Substitutions in a minibinder against a DUF3102 domain-containing protein

The surface that the binder covers on its target, a DUF3102 domain-containing protein, is largely helical and rich in lysine and arginine. These side chains offer positive charges at their tips and nonpolar stems for packing, and they lie among smaller polar groups and a few aromatic and aliphatic residues. The binder is a 64-residue miniprotein with three helices. Every structure and every effect on binding described here is predicted by computation rather than measured.

Target sequence: MNELQLSNDLTTIETEIKSYQNIAGQSIFEIGRRLKHVKENDLAHGEFGKWLSKINMSRSTARRFIKVADSPELNSPSMANLGTSILYEIATLPEEEREKEHLTSSGEKKTPDEMTQRELQDLKKQLKQRDAFIGCGLFYLQHVKTLYFRKF

Starting binder sequence: GMTQLEILREMFRAYRAENGGGESLDDLLDRFLDEVSQYGLMEVDPADADALYALMMAEWKAAQ

Folding the sequences together gives this model.
């Protein structure tokens, strides 16, 4: 069976790349959905971590895939090229913030799907400051600060 | 000073005291680490997160 030659037509190549991006995006969610299924139904018989090692996946990676899969609205063609790290950052934003424009530190207005990982982390810090002002998340801030001050 | 893993361990122990019950330890660790990310409390090294799972599961097993 001969391998197909690559096209020299840019429109054809663009279409092919977009098709593979969609497959890659869908694969993130199919991996997460399967990890969630194994975990929720205890198919590893209490040995989820050992089973993950068998498939060469770290426990943290599995957690992040599962979190992304819990937000099926992120499984869309417009987000197919973002990758697991960006999708996880978006999936851990409050739902009401995921589709809004936000002002970045450079003065640009961007939706989260247009942001870099650094911009998304900065957004989370901004939201934490806003929410701590109104009381949301205050309990964890107090515990973290208490531990730091006691050691220093 | 405290290492990141030591800080995570103490934060998780406080989290478990306030939020534990009805969940497996594994599920509670997932929820804790996702909340640390959600509120931007710290940038967790993946290796330290993996170590936290191992440490807390070992402590739980020893207490059985």
């Amino acid at each position: 069976m001969n391998e197909l030659q690559l096209s020299n037509d840019l429109t054809t190549i663009e279409t092919e790349i977009k098709s593979y991006q969609n497959i890659a995006g869908q694969s993130i969610f199919e991996i997460g959905r399967r990890l969630k299924h194994v975990k929720e139904n205890d198919l590893a018989h209490g040995e989820f971590g050992k089973w993950l090692s068998k498939i060469n996946m770290s426990r943290s990676t599995a957690r992040r895939f599962i979190k992304v899969a819990d937000s099926p609205e992120l499984n869309s063609p417009s987000m197919a090229n973002l990758g697991t790290s960006i999708l996880y950052e978006i999936a851990t934003l409050p739902e009401e913030e995921r589709e809004k424009e936000h002002l970045t530190s450079s003065g640009e207005k961007k939706t989260p799907d247009e942001m870099t990982q650094r911009e998304l982390q900065d957004l989370k810090k901004q939201l934490k400051q806003r929410d701590a002002f109104i009381g949301c998340g205050l309990f964890y801030l107090q515990h973290v600060k208490t531990l730091y001050f006691r050691k220093f | 000073g405290m290492t990141q893993l030591e800080i995570l361990r103490e934060m998780f122990r406080a989290y478990r005291a306030e939020n534990g019950g009805g969940e497996s330890l594994d599920d509670l660790l997932d929820r804790f680490l996702d909340e640390v990310s959600q509120y931007g409390l710290m940038e967790v090294d993946p290796a330290d997160a993996d170590a936290l799972y191992a440490l807390m599961m070992a402590e739980w097993k020893a207490a059985q």

In the starting model, binder helix 2 presents Asp26, Asp27, Asp30 and Asp34 to a basic patch formed by target Lys39, Arg59, Arg63 and Lys67, then continues toward target Tyr88 and Thr92. Helix 1 meets target Tyr140, and helix 3 lies by target Arg59 and Ser60. Each variant is made from, and compared with, the best design so far, and all substitutions are in the binder.

1. The substitution p.Glu43Asn, in the loop between helices 2 and 3, is expected to hurt binding. Binder Glu43 rests against target Gln121, whereas asparagine finds no lasting partner. The shorter, neutral side chain may offer too little to this basic surface, although the lost contact need not be the whole explanation.

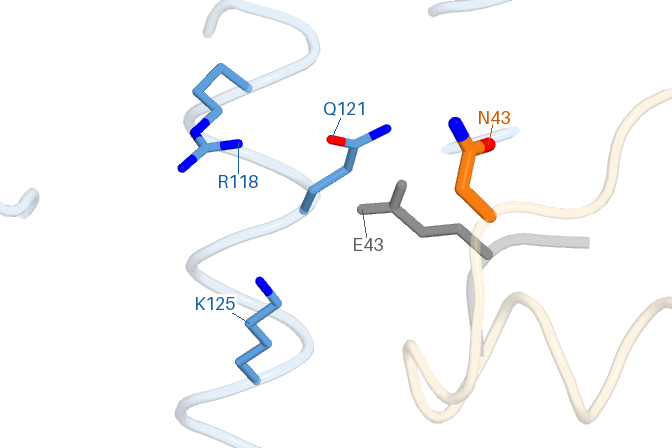
The site of p.Glu43Asn with target Arg118, Gln121 and Lys125; in the close-ups, the old side chain is gray, the new one orange and the target residues blue. Dashes in these pictures mark polar contacts in a single prediction; a bond that most other predictions lack is treated as absent in the text.

2. In helix 3, p.Ala49Ser is also expected to hurt. The alanine only grazes target Ser60, and the new serine forms a hydrogen bond to it. The contacts do not explain the decline, though a hydroxyl at an interface gives up bonds to water, so a new hydrogen bond is not always a net gain.

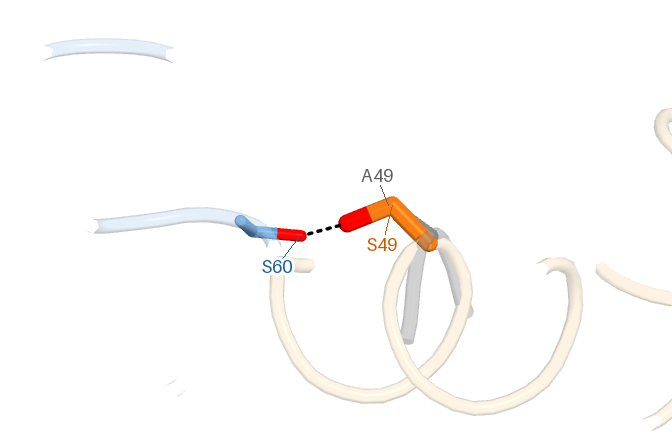
The p.Ala49Ser substitution beside target Ser60.

3. Placing an aromatic ring on helix 2 with p.Ser37Tyr is expected to hurt. Binder Ser37 lies against target Tyr88 and hydrogen-bonds to target Lys124; tyrosine keeps the first contact and loses the second. Its hydroxyl sits much farther from the backbone, which suggests that a compact polar group suits this site better.

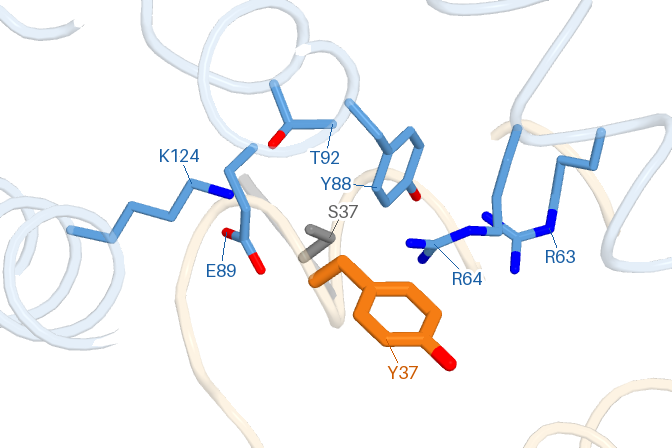
The p.Ser37Tyr substitution among target residues including Tyr88, Glu89, Thr92 and Lys124.

4. Together, p.Tyr15Leu in helix 1 and p.Leu41His in the loop after helix 2 are expected to hurt greatly. Beforehand, binder Tyr15 leans on target Tyr140 and binder Leu41 on target Leu141; afterward, the binder cannot be placed reliably on the target. Removing a ring at one site and adding polarity at the other may weaken two hydrophobic contacts, but their effects cannot be separated.

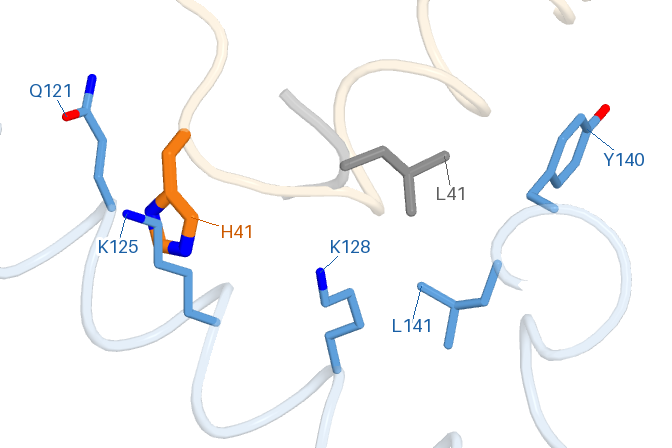
The p.Leu41His substitution near target Lys125, Tyr140 and Leu141, with the variant superposed on the earlier design's pose.

5. A proline in the same loop, p.Glu43Pro, is expected to leave binding about unchanged. The glutamate's contact with target Gln121 gives way to a glancing one with target Arg64, and the binder shifts. Binder Asp26 and Asp27 lose their salt bridges to target Lys39, and binder Asp30 trades its bridge to target Arg59 for one to Arg63. Binder Asp34 gains a bridge to target Lys67, and binder Leu33 a backbone hydrogen bond to target Arg63. These gains and losses appear to cancel, and the proline is not retained.

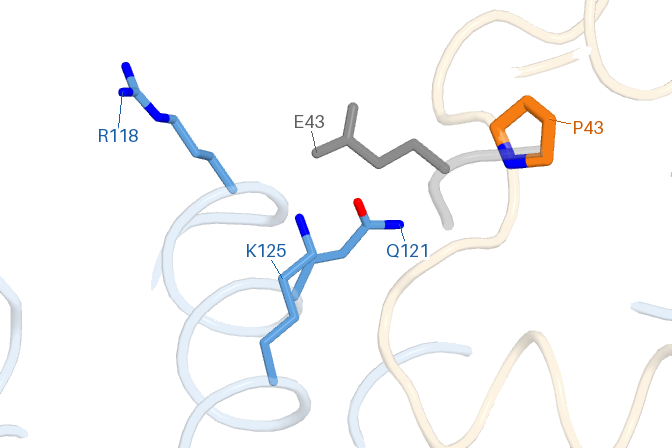
The site of p.Glu43Pro with target Arg118, Gln121 and Lys125.

6. The pairing of p.Ala14Gln in helix 1 with p.Asp34Tyr in helix 2 is expected to hurt severely. Binder Ala14 has no persistent contact, but binder Asp34 forms a salt bridge to target Arg63, hydrogen-bonds to target Tyr88 and lies against target Lys67. No dependable binding mode emerges for the variant. Replacing so well connected a carboxylate with a bulky ring is the likelier cause, although it is not tested alone.

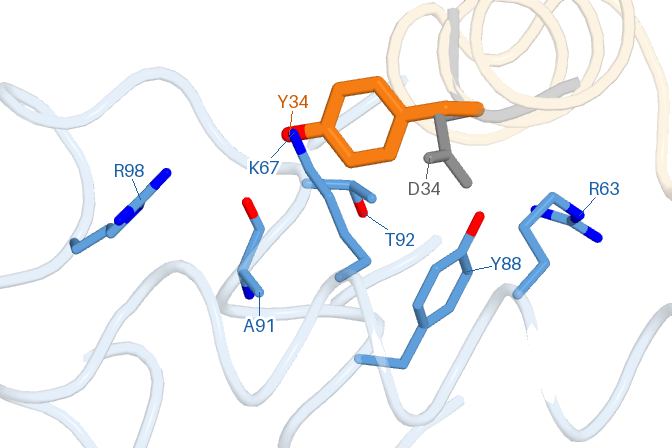
The p.Asp34Tyr substitution near target Arg63, Lys67 and Tyr88, with the variant overlaid on the earlier design's pose.

7. A variant carrying p.Tyr15Trp in helix 1 and p.Ala49His in helix 3 is expected to hurt binding badly. The original tyrosine contacts target Tyr140 and the alanine brushes target Ser60, while the variant's position is too uncertain to assign contacts. Both new side chains are larger, so crowding at either site is plausible.

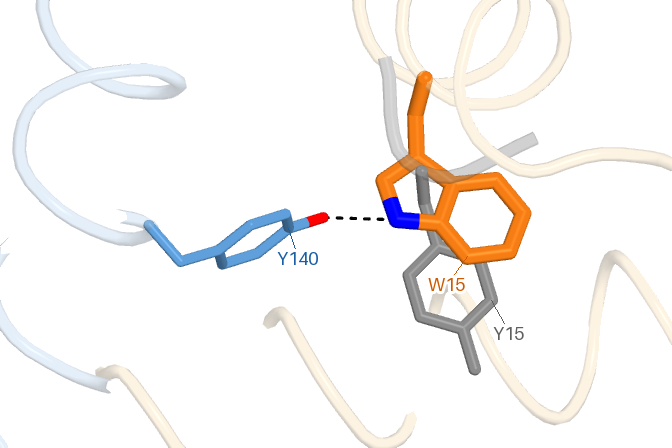
The p.Tyr15Trp substitution beside target Tyr140.

8. Little or no change is expected from p.Glu18Leu in helix 1. Neither glutamate nor leucine engages the target steadily, which probably explains why exchanging a charge for a hydrophobic group matters so little. The binder keeps Glu18.

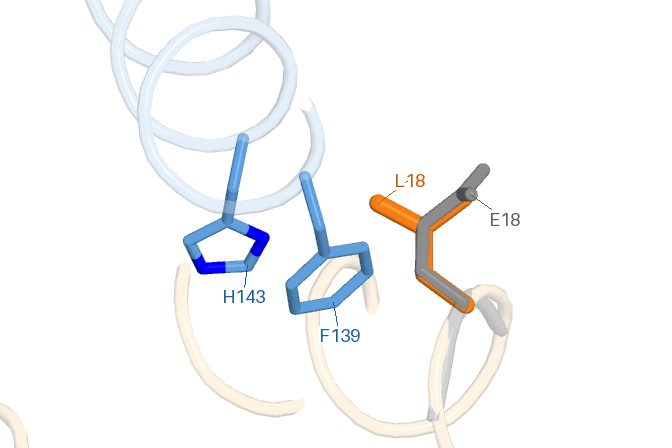
The site of p.Glu18Leu with target Phe139 and His143, the old binder superposed on the new pose.

9. In the middle of helix 2, p.Leu33Ile is expected to hurt greatly. Binder Leu33 packs against target Arg63, and with isoleucine the model no longer settles on a credible complex. The two residues are isomers, so shape probably matters more than hydrophobicity here. Isoleucine branches next to the backbone, which is less favorable in a helix and may spoil the fit against the arginine.

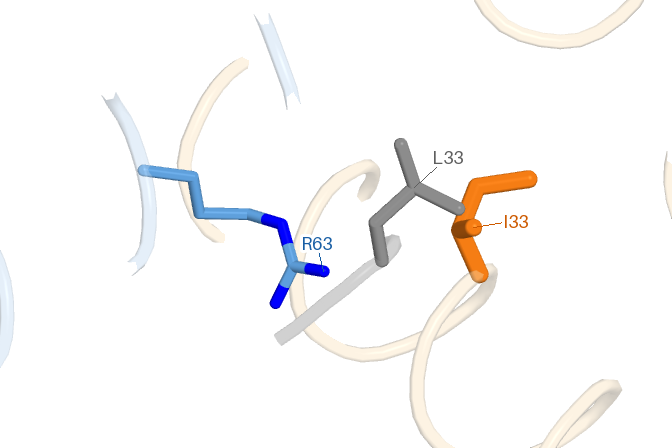
The p.Leu33Ile substitution beside target Arg63.

10. Just beyond helix 2, p.Gly40Tyr is expected to hurt. The glycine has only marginal contact with target Lys124 and Lys125, whereas tyrosine packs against target Leu141, and binder Leu41 gains contact with target Lys125. The added contacts do not account for the result. One possibility is that the loop needs backbone angles that glycine adopts more easily.

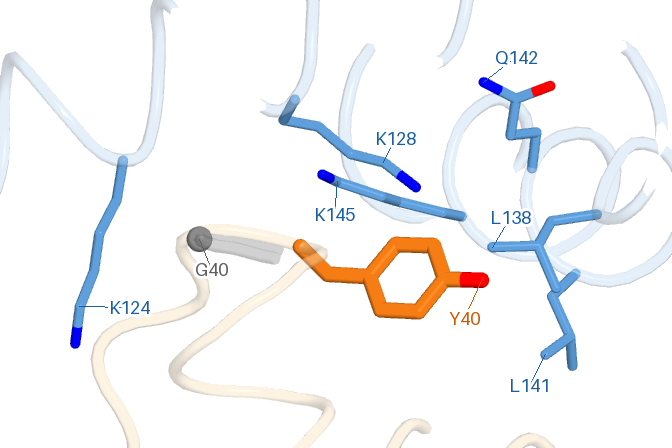
The p.Gly40Tyr substitution among target residues including Lys124, Lys128, Leu138 and Leu141.

11. Combining p.Tyr15Leu in helix 1 with p.Asp34Glu in helix 2 is expected to hurt severely. The original residues engage target Tyr140 and the target's Arg63, Lys67 and Tyr88 cluster, respectively, and the variant has no trustworthy placement. Glutamate preserves the charge, but its extra methylene may misplace the carboxylate. Since p.Tyr15Leu also occurs in variant 4, the missing ring could equally be responsible.

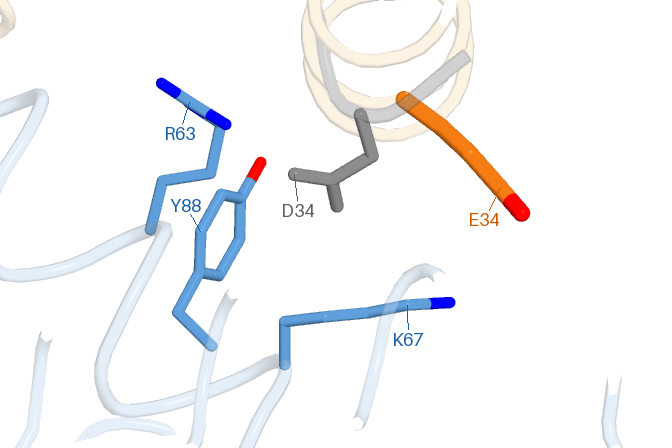
The p.Asp34Glu substitution with target Arg63, Lys67 and Tyr88, the variant laid over the earlier design's pose.

12. With p.Ile7Tyr in helix 1 and p.Asp30Glu in helix 2, the combined change is expected to hurt a great deal. Binder Ile7 has no stable contact at this stage, while binder Asp30 bridges target Lys39 and Arg59 and rests on target Arg63. The variant's orientation is unresolved. A longer acid may fit poorly between two basic partners, though a contribution from the new tyrosine cannot be excluded.

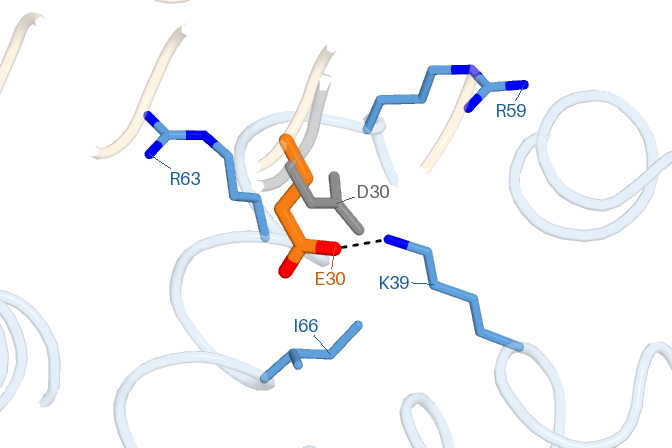
The p.Asp30Glu substitution with target Lys39, Arg59, Arg63 and Ile66.

13. Two substitutions in helix 2, p.Asp30Met and p.Tyr39Asp, are jointly expected to hurt greatly. Methionine cannot reproduce the aspartate's salt bridges to target Lys39 and Arg59, and the second change removes a ring that skims target Lys124 and Lys128. No reliable complex is obtained. The lost salt bridges are a reasonable explanation, but neither substitution is isolated.

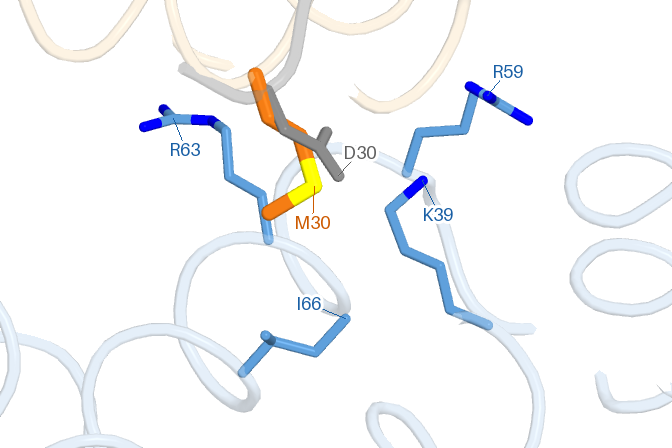
The site of p.Asp30Met with target Lys39, Arg59, Arg63 and Ile66.

14. Near the end of helix 2, p.Gln38Arg is expected to help. Glutamine contacts only target Thr92, whereas arginine also reaches Pro94 in the adjoining target loop; elsewhere, binder Ala14 comes to rest on target Tyr140. No salt bridge appears for the arginine, so the benefit probably owes more to its length and packing than to its charge. This variant becomes the best design so far.

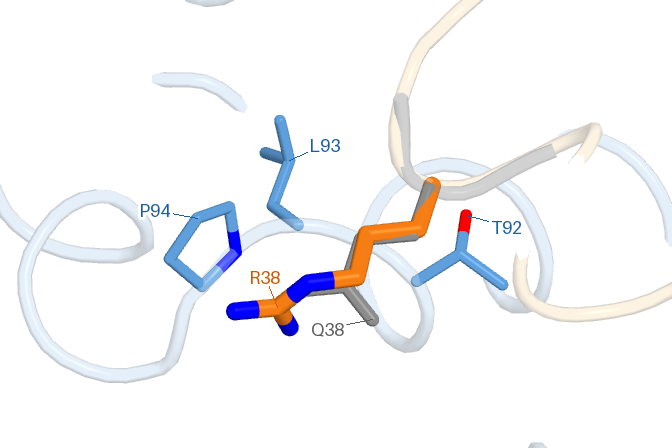
The p.Gln38Arg substitution with target Thr92, Leu93 and Pro94.

15. Added next to the new arginine, p.Ser37Asn is expected to help further. In this background, binder Ser37 already packs against target Tyr88 and Thr92 and hydrogen-bonds to target Thr92 and Lys124. Asparagine keeps these partners and adds a hydrogen bond to target Glu89, although a backbone bond to target Lys124 disappears. Binder Met11 also gains contact with target Lys145. A compact amide that both donates and accepts hydrogen bonds seems to suit this mixed polar site in a way that tyrosine does not. The substitution is carried forward.

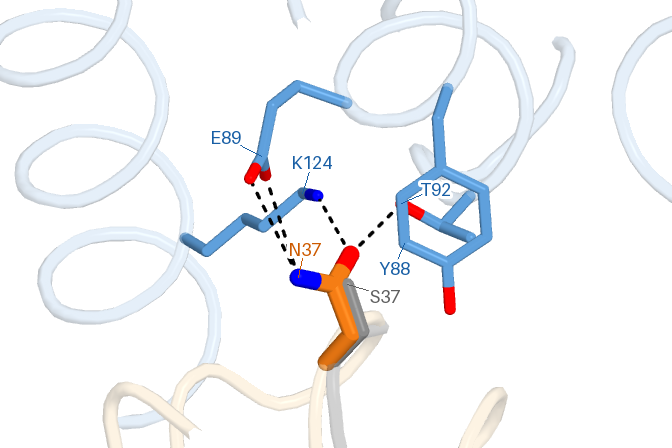
The p.Ser37Asn substitution with target Tyr88, Glu89, Thr92 and Lys124.

16. In helix 3, p.Met57Phe is expected to make no appreciable difference. Neither side chain has a sustained contact with the target, and exchanging one hydrophobic residue for another appears to be tolerated. The best design so far retains Met57.

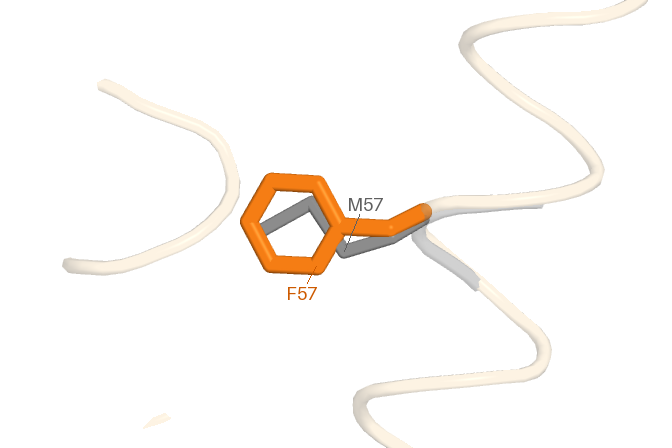
The site of p.Met57Phe, with no target residue near enough to be drawn.

17. Introducing p.Tyr15Phe in helix 1 alongside p.Tyr53Asp in helix 3 is expected to hurt severely. In the best design so far, binder Tyr15 lies against target Leu141, while binder Tyr53 packs against target Arg59 and hydrogen-bonds to target Arg63. The variant cannot be positioned with confidence. Aspartate complements the arginines in charge but lacks the ring's surface and reach, which may explain the loss; the hydroxyl removed at binder position 15 may also matter.

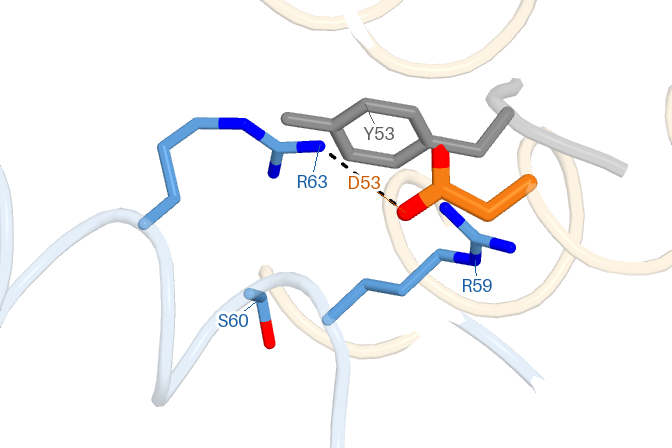
The p.Tyr53Asp substitution with target Arg59, Ser60 and Arg63.

18. The combination of p.Ile7Glu in helix 1 and p.Met56Glu in helix 3 is expected to help. Binder Ile7, which by now touches target Phe149, gives way to a glutamate that forms a salt bridge with target Arg150. Binder position 56 has no steady contact before or after, and binder Met2 and Met11 lose contact with target Tyr148 and Lys145, respectively. The new salt bridge and the added negative charge near a basic target may both contribute, so the credit belongs to the pair. Both substitutions are kept.

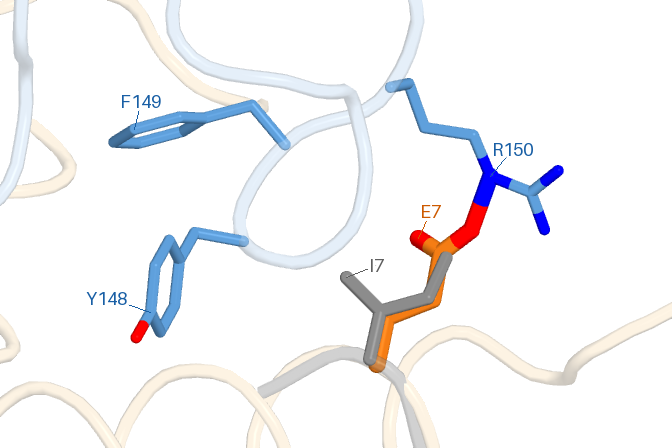
The p.Ile7Glu substitution with target Tyr148, Phe149 and Arg150.

The best design overall is variant 18, which carries p.Ile7Glu, p.Ser37Asn, p.Gln38Arg and p.Met56Glu. It is predicted to bind far better than the starting design, and its interface is modelled with confidence.

Final binder sequence: GMTQLEELREMFRAYRAENGGGESLDDLLDRFLDEVNRYGLMEVDPADADALYALEMAEWKAAQ

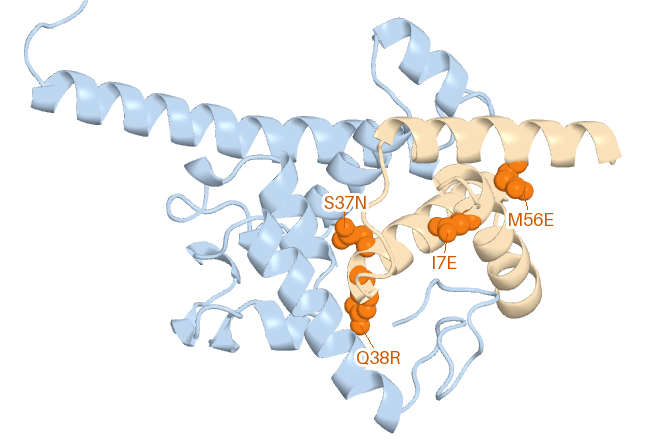
The whole final complex, with the target in pale blue, the binder in pale orange and the side chains that differ from the start as orange spheres.

The predictions favor a binder whose central helix presents an acidic face to the target's basic patch. Binder Asp26, Asp27, Asp30 and Asp34 supply the salt bridges to target Lys39, Arg59 and Arg63. Binder Leu33 and Tyr53 pack against those arginines, and binder Asp50 hydrogen-bonds to the backbone of target Arg59 and Ser60. Farther along helix 2, the models prefer a compact amide at position 37, bonded to target Glu89, Thr92 and Lys124, and a long arginine at position 38, reaching target Pro94.

Around this core, the favored design pairs binder Glu7 with target Arg150 and binder Glu43 with target Arg118. Hydrophobic contacts come from binder Met11 on target Tyr148 and Phe149, binder Tyr39 on target Leu138, and binder Leu41 on target Phe149.

The clearest change to avoid in the binder is isoleucine at position 33, followed by tyrosine at 37 or 40, asparagine at 43 and serine at 49. The predictions also favor keeping binder Tyr15, Asp30, Asp34 and Tyr53, with the caveat that each is altered only in paired substitutions. Hydrophobic replacements at binder positions 18 and 57, which lack steady target contacts, offer no predicted gain.